Reshaping a minibinder against ribosome hibernation promoting factor

The surface this binder covers brings together loops, a turn between two strands and the ends of two helices, mixing charged side chains with hydrophobic ones and exposed backbone. It belongs to ribosome hibernation promoting factor from Candidatus Marinimicrobia.

The target sequence, possibly one domain of the protein: MFTGRHIPGPVDRINPITRTEATMRVEITARHLNVSDKMKQYVQDELNRLTKVFERIIDIHVIIEDAEAGQVKTELIVNVPGKTLTVEEKSRELTKAIDQVVGKMVRQLKKYKDKFKE

The starting binder, 73 residues long: NENEPISPADRRIVERVKRAAFRIQDRLGLASEEGFQLALRLAYDAAKAYEGQARTQLLQLMVEIEDRRLEAQ

All structures here are predicted, and every outcome reflects a computed score for the interface rather than a measurement. The binder meets the target with its second and third helices. Each mutant is made from the running best and compared with it. Residues belong to the binder unless marked as the target's.

Q: What do Gln60→Asn and Asp67→Trp, both in helix 3, do to the starting design?

A: They bring a large predicted loss. Gln60 normally hydrogen-bonds to the backbone of target Asn34, and Asp67 to target Ser36. With one shortened and the other made bulky, the binder cannot be placed reliably, and either replacement could be responsible.

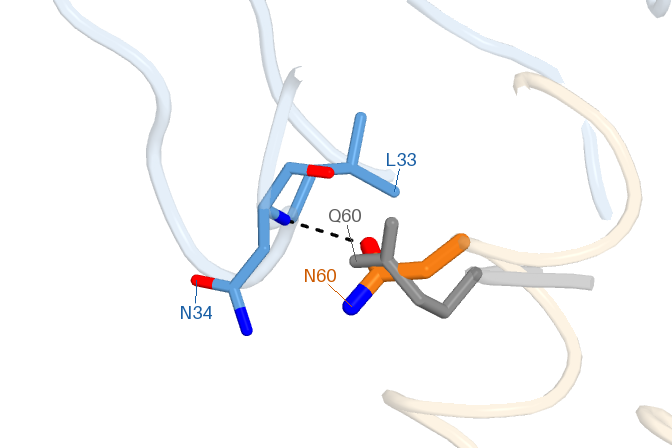
Gln60→Asn beside target Leu33 and Asn34, with the old side chain gray, the new one orange and target residues blue. Dashes in these pictures mark polar contacts in a single prediction; the text counts only contacts that most of the models share.

Q: How about Glu2→Pro with Asp67→Glu?

A: The modelled interface improves greatly, and this becomes the running best. Glu67 keeps the hydrogen bond to target Ser36, adds one to its backbone, and lies against target Val35 and Met39. Its extra methylene plausibly lets the same acidic group reach farther. Position 2, in a loop, has no lasting target contact before or after, so Glu67 is the likelier cause, though this mutant does not isolate it.

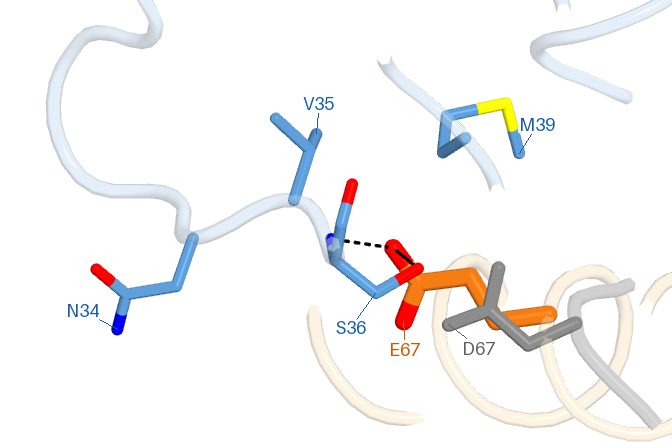
Asp67→Glu with target Val35, Ser36 and Met39.

Q: What happens with Gln60→Asn and Glu67→Ile?

A: The mutant is far inferior by the score. Asn60 still bonds to the backbone of target Asn34 and also touches target Leu33. Ile67 rests against target Lys38 and Met39, but its hydrocarbon side chain cannot hydrogen-bond to target Ser36, a probable contributor to the loss.

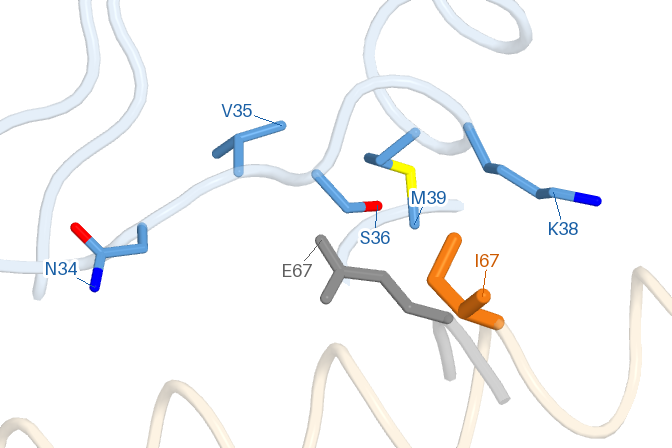
Glu67→Ile with target Ser36, Lys38 and Met39.

Q: How does Gln60→His fare alongside Leu70→Val?

A: The pair is predicted to be strongly deleterious. Leu70, late in helix 3, ordinarily covers target Lys38, Met39 and Tyr42. Valine may be too short for that patch, and histidine may fit the target's Asn34 loop poorly, but no dependable arrangement emerges to check either idea.

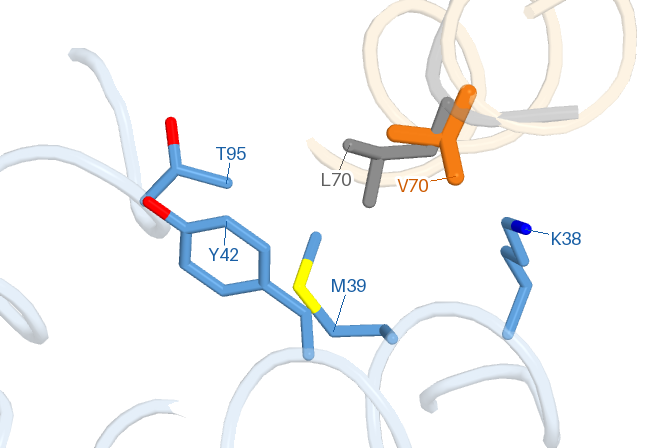
Leu70→Val overlaid on the earlier pose, near target Lys38, Met39 and Tyr42.

Q: What comes of Leu40→Tyr and Leu70→Ile?

A: The modelled interaction gets much weaker. In helix 2, Leu40 touches target Glu93, while Tyr40 hydrogen-bonds to the backbone of target Arg92 and Glu93. However, Met62 loses touch with target Arg92, and Ile70 misses target Lys38. The new bonds apparently do not make up for the disturbed packing.

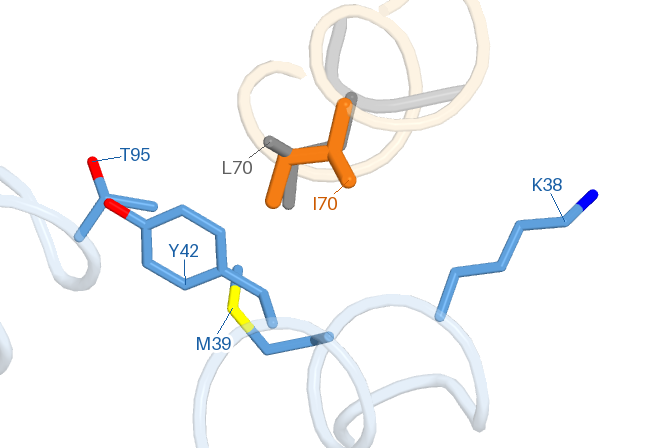
Leu70→Ile with target Lys38, Met39 and Tyr42.

Q: What if Leu59→Ala and Glu67→Asp trim two side chains in helix 3?

A: The modelled interface deteriorates sharply, leaving the binder's placement uncertain. Leu59 had reached target Asp66, Gly70 and Gln71. Alanine would fill less of that space, and aspartate would have less reach toward target Ser36, so both may contribute.

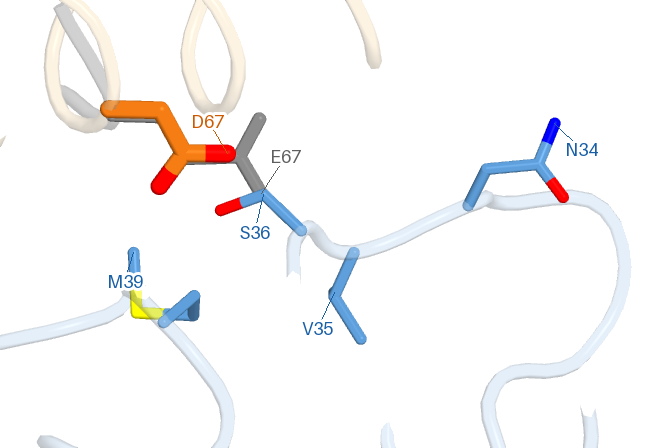
Glu67→Asp overlaid on the earlier pose, near target Val35, Ser36 and Met39.

Q: And Tyr44→Leu with Leu59→Arg?

A: This is a large predicted loss, with no trustworthy model of the complex. It removes the helix 2 ring that lies against target Gly70 and Arg92, and puts a long, charged side chain where leucine had packed. The two effects cannot be separated here.

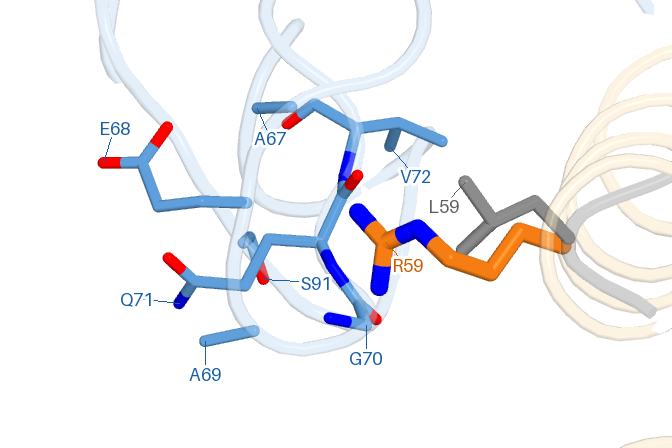
Leu59→Arg overlaid on the earlier pose, near target Gly70, Gln71 and Val72.

Q: What does Glu67→Leu do alone?

A: It is predicted to be highly deleterious, and the binder finds no clear position. Leucine could in principle lean on target Met39, but it cannot replace glutamate's hydrogen bonds to target Ser36. Together with the isoleucine mutant, this suggests that hydrophobic contact is not enough at position 67.

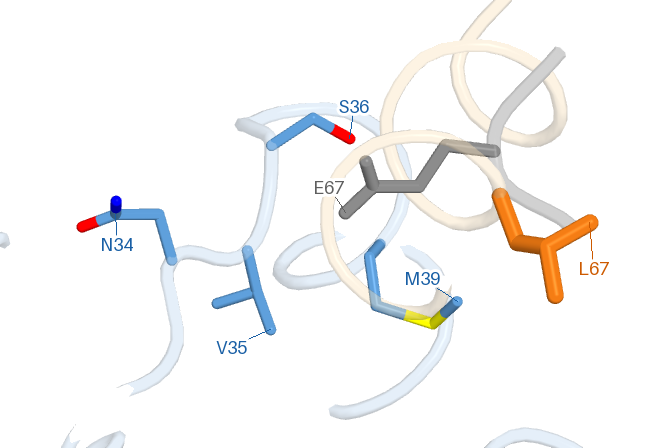
Glu67→Leu overlaid on the earlier pose, near target Ser36 and Met39.

Q: What follows from Arg41→Ser and Lys48→Arg in helix 2?

A: The result is a predicted gain, and both replacements carry forward. Arg41 makes no stable contact in the preceding design, and in the starting one it sits near the like charge of target Arg92. Small, neutral Ser41 hydrogen-bonds to that arginine, which also gains a bond from Gln37 and contact with Leu40, although Thr56 leaves target His32. Arg48 touches target Ala69 just as lysine does, so the contacts point toward Ser41 without proving its role.

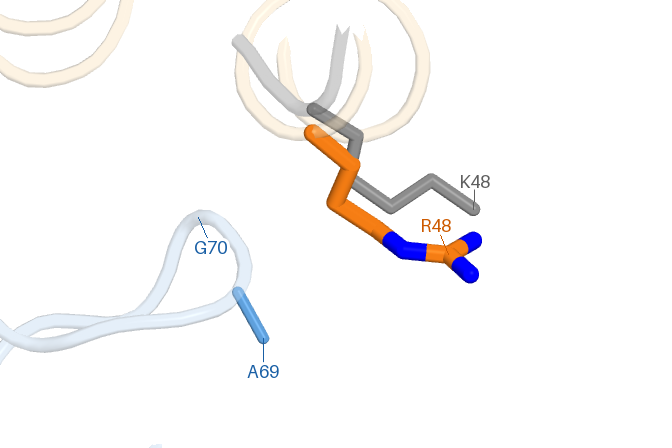
Lys48→Arg with target Ala69 and Gly70.

Q: How does the design respond to Leu59→Val?

A: The mutant is superior by the score and becomes the running best. Val59 retains contact with target Asp66 and Gly70 and adds target Leu33. Nearby, Thr56 regains target His32 and hydrogen-bonds to target Asp66. The compact, branched valine may let helix 3 settle more snugly here, outweighing the loss of Gln37's bonds to target Arg92 and Glu93 and of Val63's contact with target Leu94.

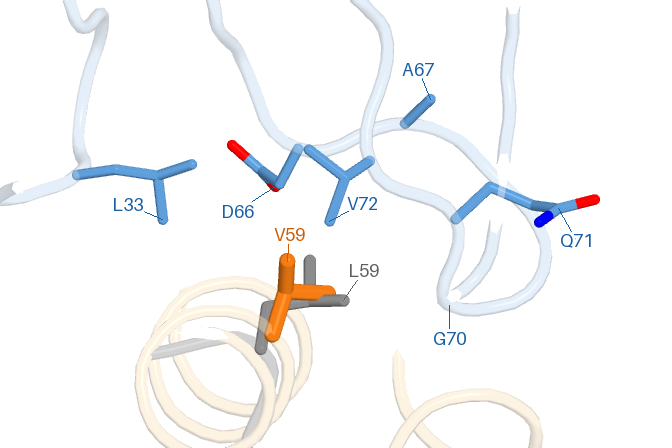
Leu59→Val with target Leu33, Asp66 and Gly70.

Q: What about Glu67→Asp together with Leu70→Phe?

A: The modelled interaction gets far weaker. The binder shifts, and neither new side chain holds on to the target, whereas the old pair engages target Ser36, Lys38 and Met39. Thr56 also parts from target His32, and Glu71 from target Lys38. A shorter acid beside a bulkier ring seems to fit this patch badly.

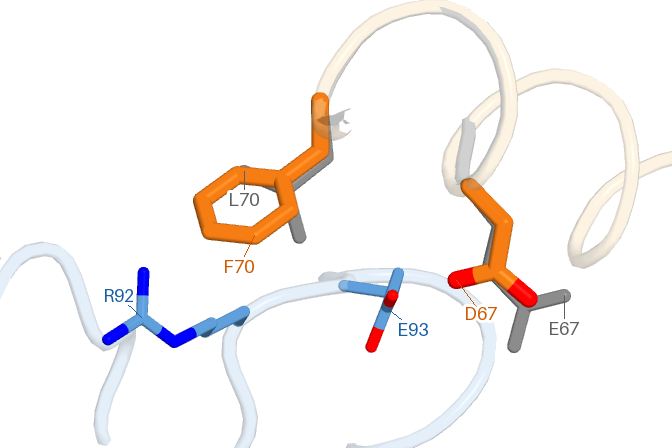
Glu67→Asp and Leu70→Phe, with the old binder overlaid on the new pose and target Arg92 and Glu93 drawn.

Q: What is the effect of Phe36→Leu and Arg55→Ala?

A: The pair is predicted to be neutral and is not carried forward. Leu36, in helix 2, only grazes target Glu93, where phenylalanine makes fuller contact. Ala55, in helix 3, gives up a salt bridge to target Asp66 and a bond to the backbone of target Ala67. Those contacts may be dispensable, or offset as Gln37 bonds again to target Arg92 and Glu93 and Val63 returns to target Leu94.

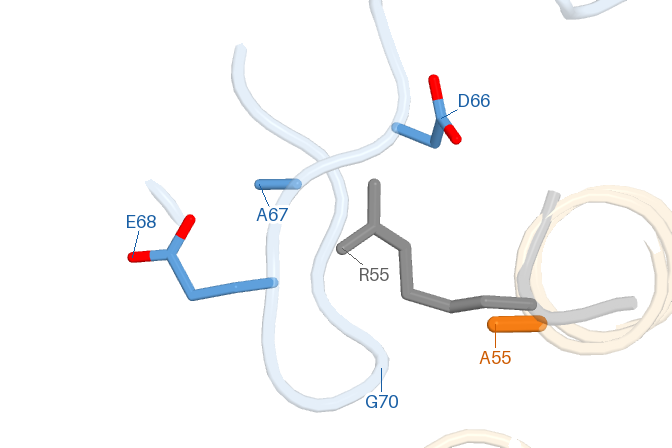
Arg55→Ala with target Asp66, Ala67 and Glu68.

Q: How do Ser41→Glu and Arg55→His turn out?

A: They are far inferior by the score, and the complex is too uncertain to read. Glutamate might seem a natural partner for target Arg92, but it needs more room than serine, while histidine lacks arginine's reach and steady charge for target Asp66. Since the previous mutant tolerates losing Arg55, the missing salt bridge alone is an unlikely explanation.

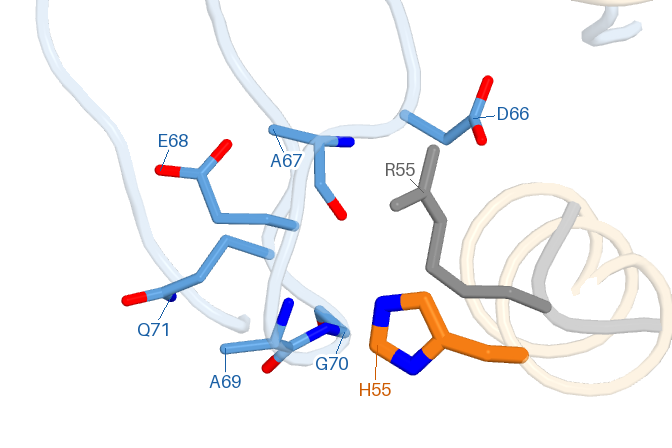
Arg55→His overlaid on the earlier pose, near target Asp66, Ala67 and Glu68.

Q: What does Tyr44→Leu do by itself?

A: The modelled interface deteriorates greatly. Leu44 still touches target Gly70 and Arg92, and Gln37 even gains hydrogen bonds to target Arg92 and Glu93, so the contacts do not explain the result. Perhaps a flat aromatic ring suits glycine backbone and an arginine side chain better than leucine does.

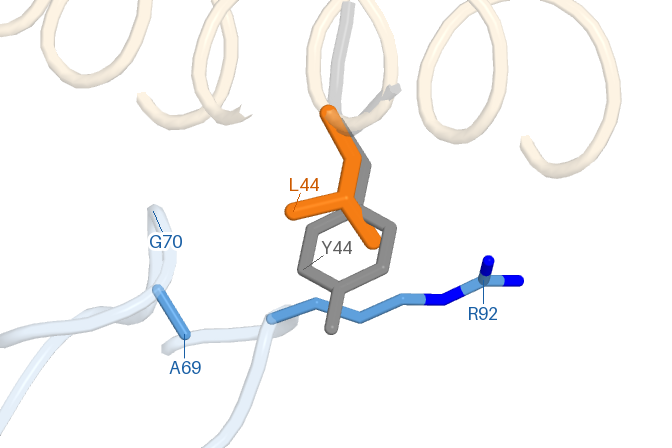
Tyr44→Leu with target Ala69, Gly70 and Arg92.

Q: And Ala47→Asn, a turn farther along helix 2?

A: It causes a large predicted loss, with no reliable placement of the binder. Ala47 only brushes target Gly70, but light contact need not mean spare room. The larger, polar asparagine may crowd the target's turn or disturb the binder's own helices.

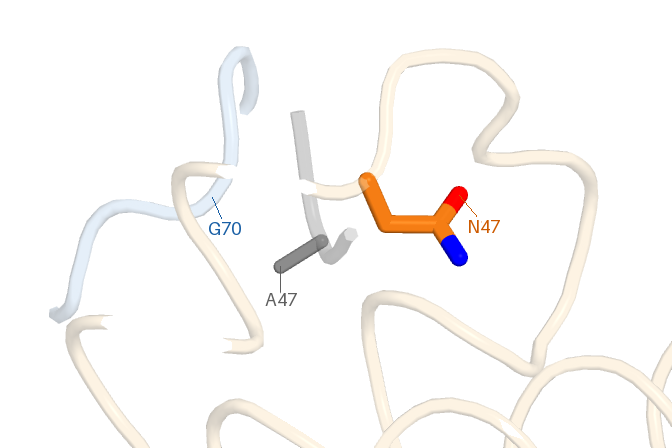
Ala47→Asn overlaid on the earlier pose, near target Gly70.

Q: What happens when Leu40→Tyr is the only replacement?

A: It is predicted to be strongly deleterious. Tyr40 touches target Arg92 and Glu93 as leucine does, and adds a hydrogen bond to the arginine's backbone. Yet that arginine loses its bond from Ser41 and its contact with Met62. The Met62 contact disappears in both Tyr40 mutants, suggesting that the ring disrupts its neighbours' fit.

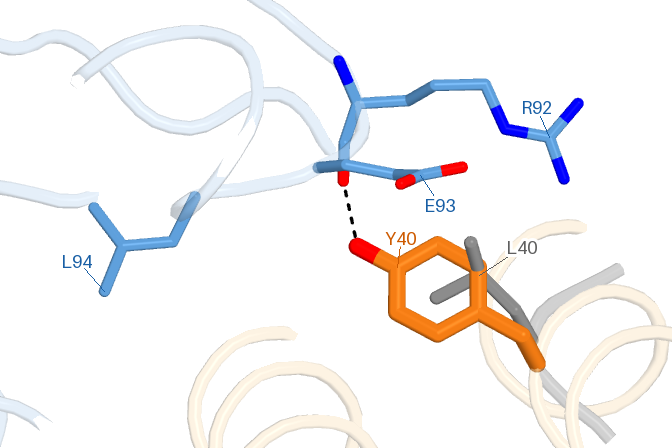
Leu40→Tyr with target Arg92, Glu93 and Leu94.

Q: What if Gln60→Leu and Glu71→Ile make helix 3 more hydrophobic?

A: The modelled interaction gets much weaker, and no convincing complex forms. Leucine cannot reproduce Gln60's hydrogen bond to the backbone of target Asn34, and isoleucine removes a negative charge beside target Lys38. Either loss of polarity could matter.

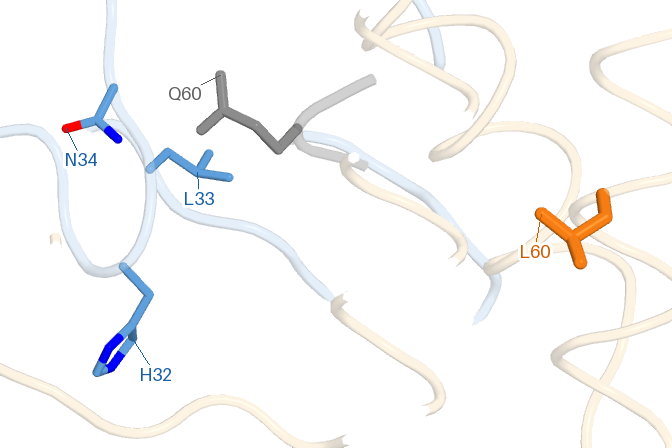
Gln60→Leu overlaid on the earlier pose, near target His32, Leu33 and Asn34.

Q: How does Arg48→Ala do with Met62→Gln?

A: The score is about level, so the running best stays. Ala48 still touches target Ala69, suggesting that a long side chain is unnecessary there. Gln62 trades methionine's packing against target Gly70 and Arg92 for hydrogen bonds to their backbone, and Gln37 gains a bond to target Arg92. This may be an even exchange, though opposing effects could also cancel.

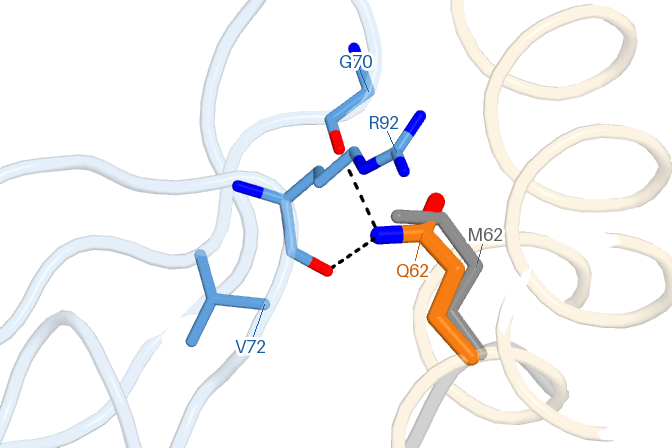
Met62→Gln with target Gly70, Val72 and Arg92.

Q: What results from Ser41→Arg and Glu71→Arg?

A: The mutant is far inferior by the score, with no settled position on the target. Ser41 had bonded to target Arg92, and Glu71 had touched target Lys38. Each replacement would put a positive charge near another, so repulsion is plausible at either site.

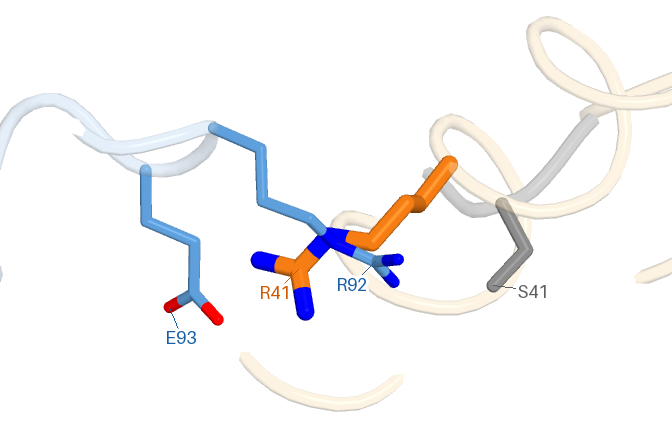
Ser41→Arg overlaid on the earlier pose, near target Arg92 and Glu93.

The best design overall carries Glu2→Pro, Arg41→Ser, Lys48→Arg, Leu59→Val and Asp67→Glu. It is far superior to the start by the score, and its interface is predicted with confidence.

Its sequence: NPNEPISPADRRIVERVKRAAFRIQDRLGLASEEGFQLALSLAYDAARAYEGQARTQLVQLMVEIEERRLEAQ

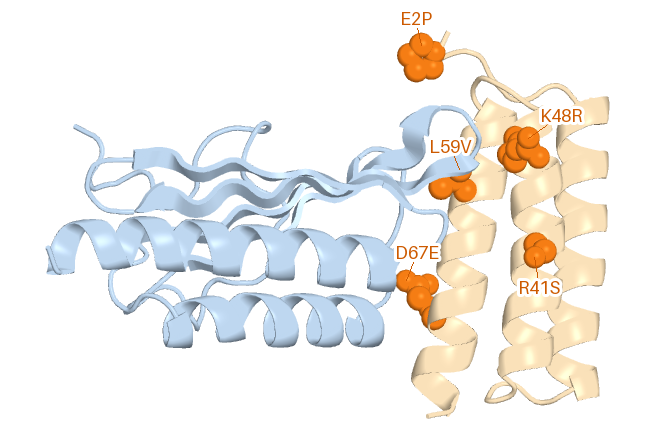
The whole final complex, with the target pale blue, the binder pale orange and side chains that differ from the start as orange spheres.

Along helix 3, the predictions favor polar side chains that reach the target's exposed backbone. The clearest case is glutamate at 67, facing target Ser36, where mutants with a shorter acid or a hydrophobic residue all fare worse. Valine is preferred to leucine at 59. Gln60 at target Asn34, Leu70 over target Lys38 and Met39, and Glu71 beside target Lys38 look worth keeping, though they are changed only in pairs. Thr56 bonds to target Asp66, and Glu66 to the backbone of target Leu94 and Thr95, but neither is tested.

Along helix 2, the predictions favor a close fit around target Arg92 and Gly70: leucine rather than tyrosine at 40, tyrosine rather than leucine at 44, a small alanine at 47, and probably a small, neutral hydrogen-bonding residue at 41. Positions 36 and 48, like 55 and 62 in helix 3, tolerate some paired changes. The predictions argue against added bulk at 40 and 47, against giving up the hydrogen bonds to the target's Asn34–Ser36 loop and, more tentatively, against positive charges facing target Arg92 and Lys38.